# A nanobody against a helical face of thiamin-phosphate pyrophosphorylase

The surface covered by this nanobody was a mostly helical patch of thiamin-phosphate pyrophosphorylase from Bacteroidales. Hydrophobic side chains lay among charged ones, with a loop at one edge. All structures and binding outcomes described here were computed, and none was measured.

Target sequence: MTNLLFITHRTERYSYFESACMALEGGCKWIQLRMKDAPLEETEAVARRLKPLCKAQSAVLMIDDHVELAKKLRLDGVHLGRHDMPVEQARKVLGAGYIIGGTANTFEDIVRCYRAGADYLASVPFVLPQPNRI

Starting nanobody: DVQLQASGGGSVQAGGSLRLSCVASQNLDLFQMLGWYRQVPGSQRERVALIIDEKIDYAGSVEGRFTISRDNAKNSIYLQMNNLKPEDSAVYYCRATNSEIYWGQGTQVTVSS

Backbone model:
């Protein structure tokens, strides 16, 4: 059952890691790690710390943009924006066992992303599940 | 294997104080999250206080009255409860989280008006 999605953010009081921990405490089962403008090594460090906590609480851990990091750390998946790696390329890198989310704002984007192998699509302000393939 | 043993509960008049203790069978540095929760019969467990690394977070209803702390040398987590109110009456549970979630057995706190 898909419940709340939490996209990580930093506040004056809480780091990205701490905010994700609070979301997990609040019952969130879907965490998307997004660290705007952070160096890759900082993002990797947070992902490594979040993975076991998400596992303990039966939560999905996705990462924004960083396809190779998702593979390296064996996360649950990746979310790709319009200017990130194309979905088709990400599927080739990750294979069948990862969740790949795309971003779509037009009908043409929706069709293109699903044909490329996306499992879900997001547009502002909501997420669109993949339609049946009939 | 991790065991958590909670103690320190009891009965107290409103306005009084109690200190809860939770002793872990393992070093506290093995856990990323440590906390105290409470449960009134018929309700879900609710968060009272958390330690995440060095950051501490309190439920709004207890902020300013309760203080969570830890003593790594004694593998212990504490909850100092001051200015207790009848609505603080509950079973209090300690919790530790790493790749798994561990709960203490609970200790009853009863605050009479």
């Amino acid at each position: 059952m898909t419940n709340l999605l939490f996209i990580t953010h930093r506040t004056e009081r809480y780091s990205y890691f701490e905010s994700a921990c609070m979301a997990l405490e609040g019952g969130c089962k879907w965490i998307q790690l997004r660290m705007k403008d952070a160096p890759l090594e900082e993002t990797e460090a947070v992902a490594r710390r979040l993975k076991p906590l998400c596992k303990a609480q039966s939560a999905v851990l996705m990462i924004d943009d960083h396809v190779e990091l998702a593979k390296k750390l064996r996360l649950d998946g990746v979310h790709l924006g319009r200017h990130d790696m194309p979905v088709e390329q990400a599927r080739k890198v990750l294979g069948a066992g990862y969740i790949i989310g795309g971003t779509a704002n037009t009908f043409e984007d929706i069709v293109r992303c699903y044909r490329a192998g996306a499992d879900y699509l997001a547009s502002v302000p909501f997420v669109l599940p993949q339609p049946n393939r009939i | 294997d991790v065991q958590l043993q909670a103690s320190g509960g009891g009965s107290v008049q409103a306005g009084g104080s109690l200190r809860l203790s939770c002793v872990a069978s393992q070093n506290l540095d093995l856990f990323q999250m440590l906390g105290w929760y409470r449960q009134v019969p018929g309700s879900q467990r609710e968060r009272v206080a958390l330690i995440i690394d060095e950051k501490i977070d309190y439920a709004g209803s207890v902020e300013g009255r309760f203080t969570i702390s830890r003593d790594n040398a004694k593998n212990s987590i504490y909850l100092q409860m001051n200015n207790l109110k009848p609505e603080d009456s509950a079973v209090y549970y300690c919790r530790a989280t790493n790749s798994e979630i561990y709960w203490g057995q609970g200790t009853q706190v009863t605050v009479s008006s």

Residues are numbered sequentially along each chain, without an antibody numbering scheme. In the starting model, the binder's Tyr37, Arg47, Leu50 and Arg95 gathered around target Glu25. CDR2 ran across target Arg13, Tyr14, Glu18, Cys21 and Met22 and also reached Arg49, while CDR1 rested on target Cys21 and Leu53. Each round mutated the best design so far, called the template, and was judged against it.

## CDR2 and the CDR3 rim

Round 1 combined Leu50Phe and Lys55Thr, which together were expected to hurt binding. In the template, binder Leu50 lay against target Glu25, and binder Lys55 against target Tyr14 and Glu18. The variant could not be placed reliably. A bulkier ring may have crowded the glutamate, or threonine may have been too short to reach the lysine's partners.

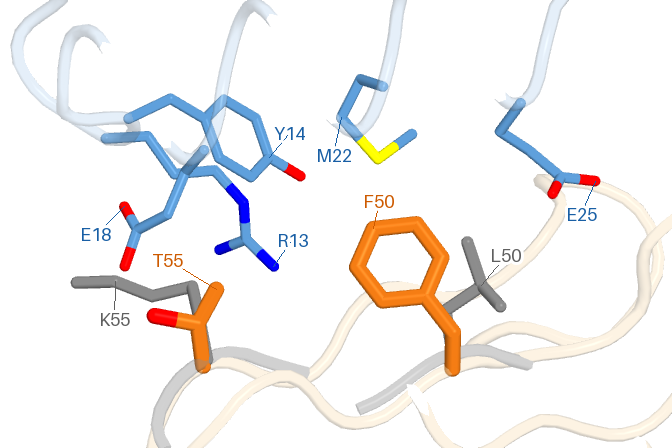
Leu50Phe and Lys55Thr laid onto the template's pose, with old side chains gray, new ones orange, and target Arg13, Tyr14, Glu18, Met22 and Glu25 blue. In every panel, a dashed line is a polar contact in that particular model; the text follows the consensus of the predictions, so the two can differ.

Asn98Lys, in round 2, was also expected to hurt. Both asparagine and lysine at this CDR3 position only grazed target Pro52, Leu53 and Ala56, and binder Gln32 even gained a hydrogen bond to target Arg49. The contacts did not explain the loss.

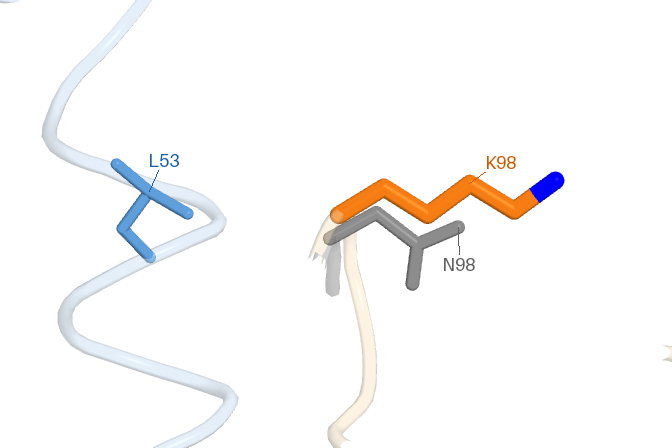
Asn98Lys beside target Leu53.

Round 3 tried Glu100Leu, and the expected harm was large. Binder Glu100 had merely brushed target Ala56, yet replacing it left no dependable pose. Its charge or its influence on the shape of CDR3 may have mattered, since so light a contact could hardly account for the result.

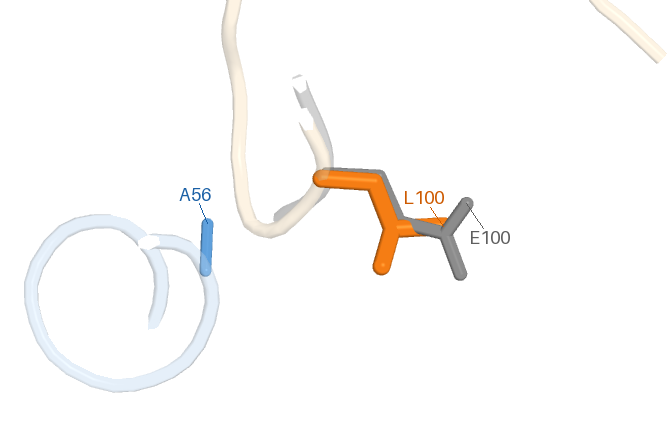
Glu100Leu laid onto the template's pose near target Ala56.

In round 4, Lys55Arg with Thr97Tyr was expected to hurt badly. Binder Lys55 had rested on target Tyr14 and Glu18, while binder Thr97 just reached target Leu53 and Gln57. Both replacements were larger, and the variant's placement was uncertain. Crowding at either site was plausible, but neither mutation was tested alone.

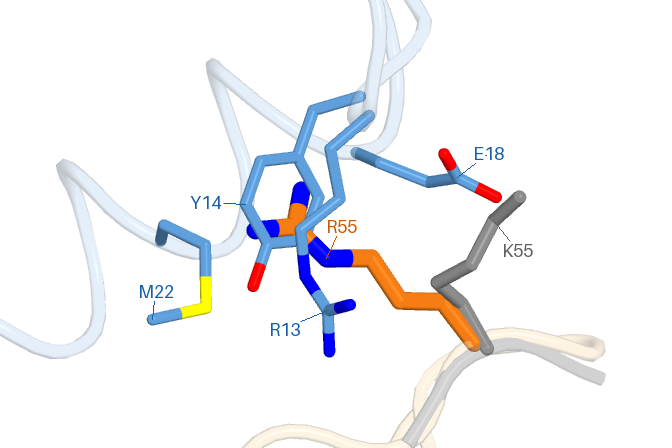
Lys55Arg laid onto the template's pose among target Arg13, Tyr14, Glu18 and Met22.

## CDR2 at the target's loop

Round 5 made Ile56Gln, which was expected to leave binding about the same, and the template was kept. The backbone of binder Ile56 had hydrogen-bonded to target Arg13, whereas glutamine only skimmed that residue. Elsewhere, binder Gln32 settled against target Arg49. The isoleucine side chain apparently contributed little.

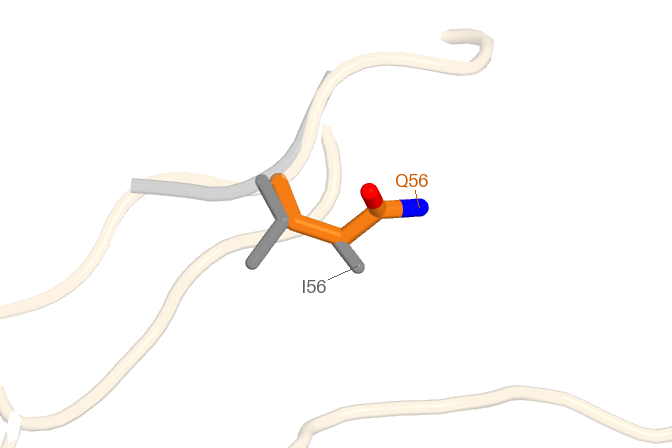
Ile56Gln, with no target residue near enough to be drawn.

Lys55Asp and Glu100Met, paired in round 6, were expected to hurt severely. No trustworthy pose remained to compare with the old contacts, those of binder Lys55 with target Tyr14 and Glu18 and of binder Glu100, faintly, with target Ala56. Aspartate might have been repelled by target Glu18, but replacing binder Glu100 had already been very costly by itself.

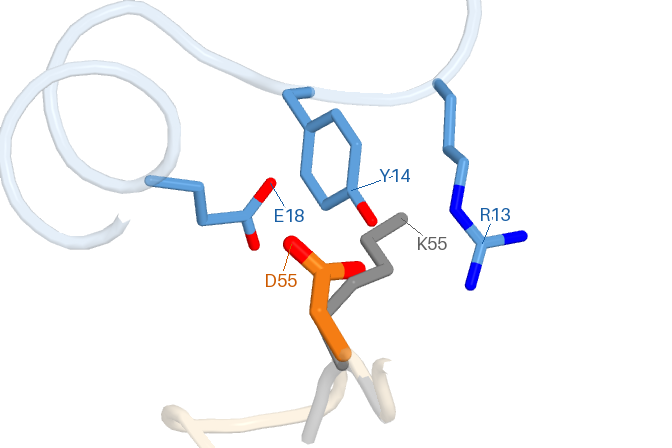
Lys55Asp laid onto the template's pose beside target Arg13, Tyr14 and Glu18.

Round 7 introduced Ile56Lys and Asp57Lys, a pair expected to hurt. Binder Asp57 had hydrogen-bonded to target Tyr14 and leaned on Met22, next to the backbone bond from binder Ile56 to target Arg13. The new contacts could not be trusted, but adding two positive charges and removing a negative one near that arginine probably caused repulsion.

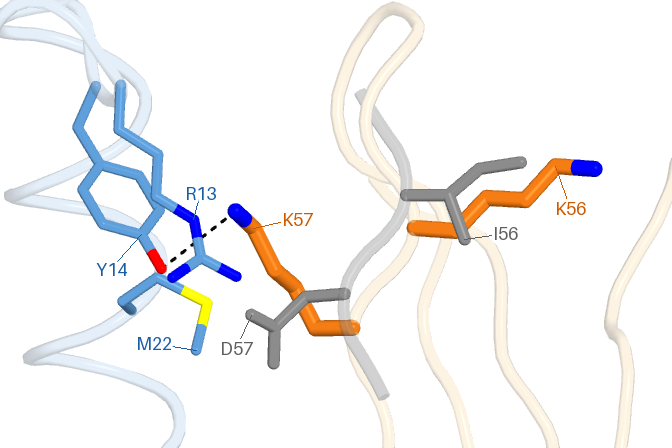
Ile56Lys and Asp57Lys near target Arg13, Tyr14 and Met22.

In round 8, Asp57Pro alone was expected to hurt greatly. The model no longer placed the nanobody with confidence. Proline could not supply the aspartate's hydrogen bond to target Tyr14, and its ring may also have distorted the binder's backbone beside target Met22.

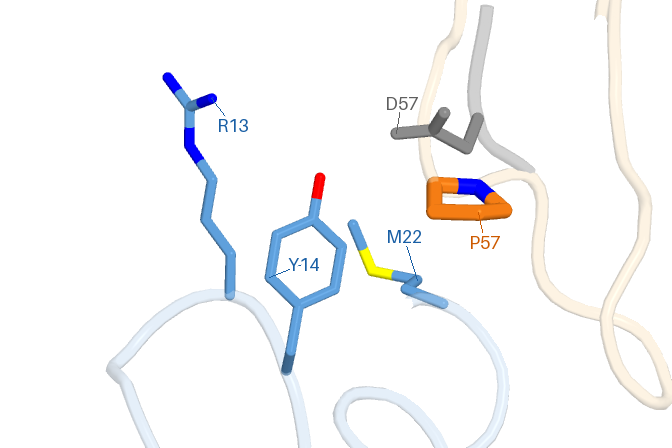
Asp57Pro with target Arg13, Tyr14 and Met22.

Heavy damage was likewise expected from Leu50Gly with Asp57Tyr in round 9. Glycine removed the side chain that had lain against target Glu25, and tyrosine put a large ring where a small acid had met target Tyr14 and Met22. No reliable pose emerged, and either mutation could have been responsible.

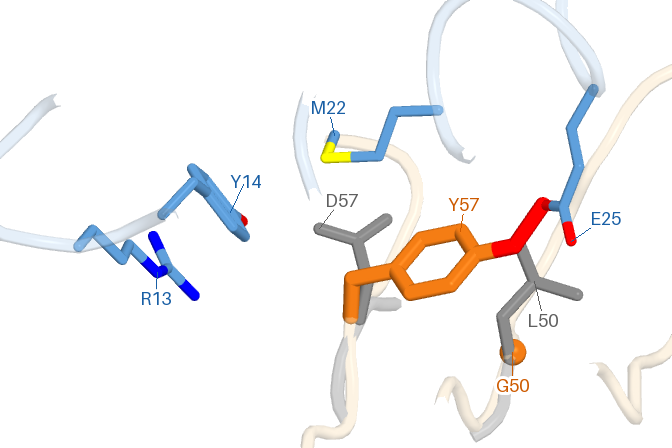
Leu50Gly and Asp57Tyr with target Arg13, Tyr14, Met22 and Glu25.

## The helix bearing target Pro52 and Leu53

Round 10 brought Thr97Ile, which was expected to help and entered the template. Threonine had made only glancing contact with target Leu53 and Gln57, but isoleucine packed against the leucine. Binder Gln32 also gained a hydrogen bond to target Arg49. Isoleucine kept threonine's branched shape while offering more hydrocarbon, which likely suited its nonpolar neighbour.

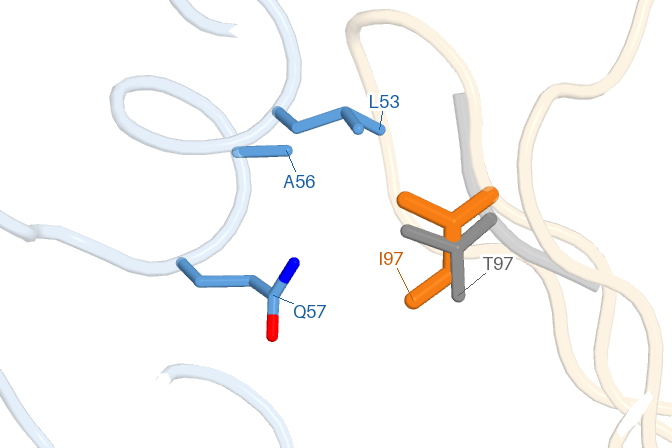
Thr97Ile beside target Leu53, Ala56 and Gln57.

Leu30Asp and Ser99Asp, in round 11, were together expected to help, and both were carried forward. Binder position 30 had no lasting target contact before or after. Binder Ser99 had grazed target Pro52 and Ala56, and the aspartate sat more firmly on the proline. Meanwhile, binder Ile56 lost its backbone bond to target Arg13, and binder Lys55 came near that arginine's like charge. Better packing or added negative charge might have outweighed these costs, but the credit could not be divided.

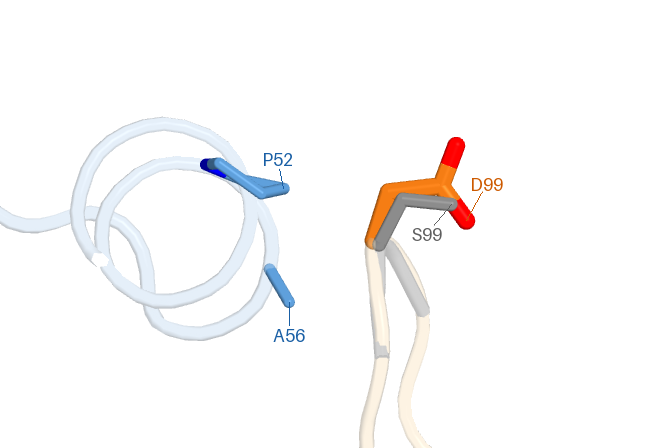
Ser99Asp next to target Pro52 and Ala56.

## The stretch from target Arg13 to Glu25

Round 12 combined Ile52Val with Ile97Gly and was expected to hurt sharply. Binder Ile52 had covered target Phe17, Cys21 and Met22, and binder Ile97 had covered target Leu53. With both side chains cut back, the pose became uncertain, probably through lost hydrophobic packing at one or both sites.

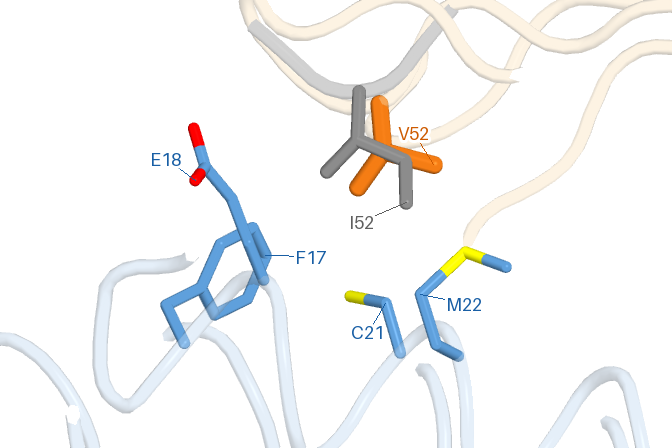
Ile52Val laid onto the template's pose over target Phe17, Glu18, Cys21 and Met22.

Asp57Val, in round 13, was expected to hurt. In this template, binder Asp57 formed a salt bridge with target Arg13, hydrogen-bonded to Tyr14 and touched Met22. Valine kept only the methionine contact. Binder Tyr37 also lost its packing against target Glu25, and relief of the like-charge contact between binder Lys55 and target Arg13 did not compensate. The site seemed to need the carboxylate's polar interactions as well as its bulk.

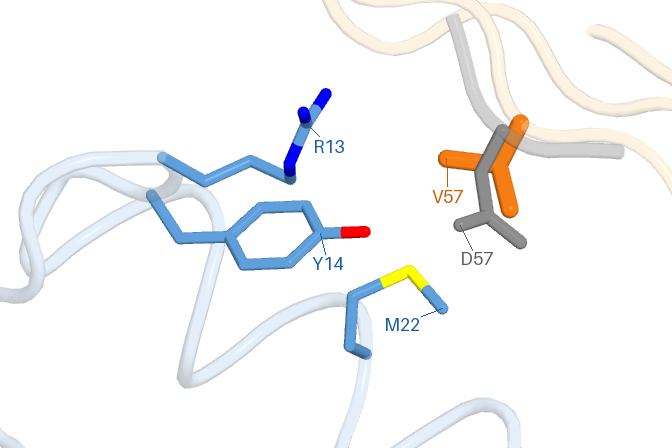
Asp57Val facing target Arg13, Tyr14 and Met22.

For Arg95Leu in round 14, the expected harm was large. Binder Arg95 had formed a salt bridge with target Glu25, and the leucine variant had no convincing pose. The likely cause was that the glutamate, hemmed in by binder side chains, had lost its charge partner.

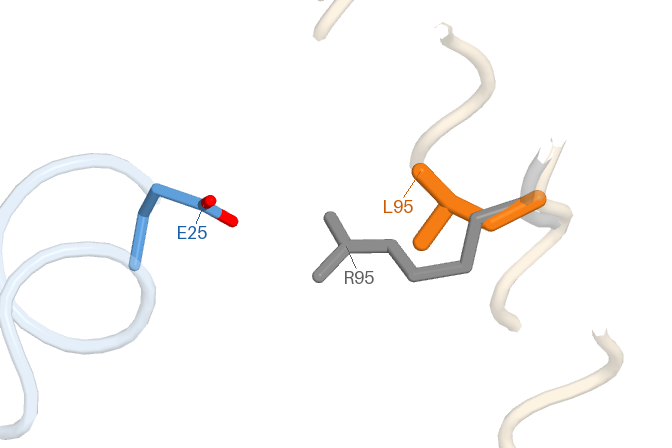
Arg95Leu laid onto the template's pose opposite target Glu25.

## CDR1 and the edge of CDR2

Round 15 paired Gln32Leu with Ile56Arg, which were expected to help and were both retained. Binder Gln32 had lain against target Phe17 and Leu53 and hydrogen-bonded to the side chain and backbone of target Arg49. Leucine instead nestled against target Arg49, Pro52 and Leu53. Binder position 56 went from brushing target Arg13 to having no steady contact, and binder Leu50 took over from Ile52 in packing against target Met22. The contacts suggested that leucine's nonpolar fit repaid the lost hydrogen bonds, though it was never tested without the arginine.

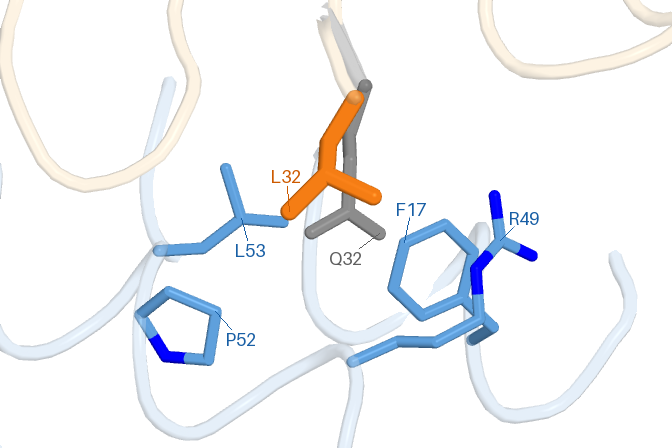
Gln32Leu among target Phe17, Arg49, Pro52 and Leu53.

## The whole interface

The best design was that of round 15, carrying Leu30Asp, Gln32Leu, Ile56Arg, Thr97Ile and Ser99Asp. It was predicted to bind far better than the starting nanobody, and its interface was modelled with confidence.

Final nanobody: DVQLQASGGGSVQAGGSLRLSCVASQNLDDFLMLGWYRQVPGSQRERVALIIDEKRDYAGSVEGRFTISRDNAKNSIYLQMNNLKPEDSAVYYCRAINDEIYWGQGTQVTVSS

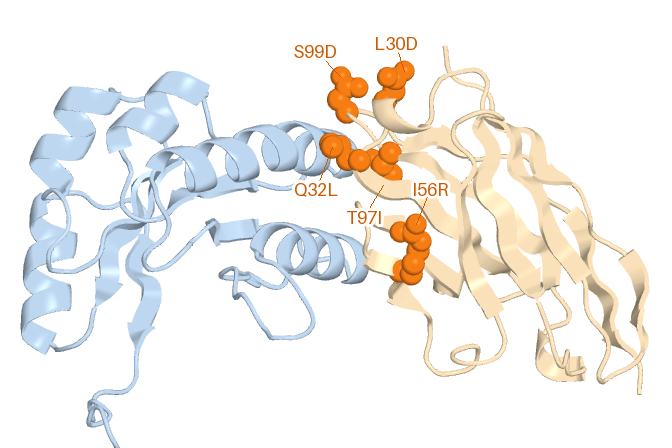
The final complex, with the target pale blue, the binder pale orange and side chains that differ from the start as orange spheres.

The predictions favored a binder with polar anchors and close nonpolar packing. The best-supported anchors were binder Arg95, paired with target Glu25, and binder Asp57, engaging target Arg13 and Tyr14. Binder Tyr37 also hydrogen-bonded to target Glu25, and binder Asp53 paired with target Arg49, though neither was varied. For packing, binder Ile97 against target Leu53 was the one gain isolated by a single mutation. Paired mutations gave weaker support to binder Leu32 and Asp99 around target Pro52, binder Leu50 and Ile52 along the helix from target Phe17 to Glu25, and binder Lys55 over target Tyr14 and Glu18.

Binder positions 30 and 56 could accept charged residues. The changes to avoid in the binder, by these predictions, were replacing Arg95 or Asp57, making Glu100 hydrophobic, putting lysine at position 98 and, less certainly, trimming the hydrophobic side chains that covered the target's helices.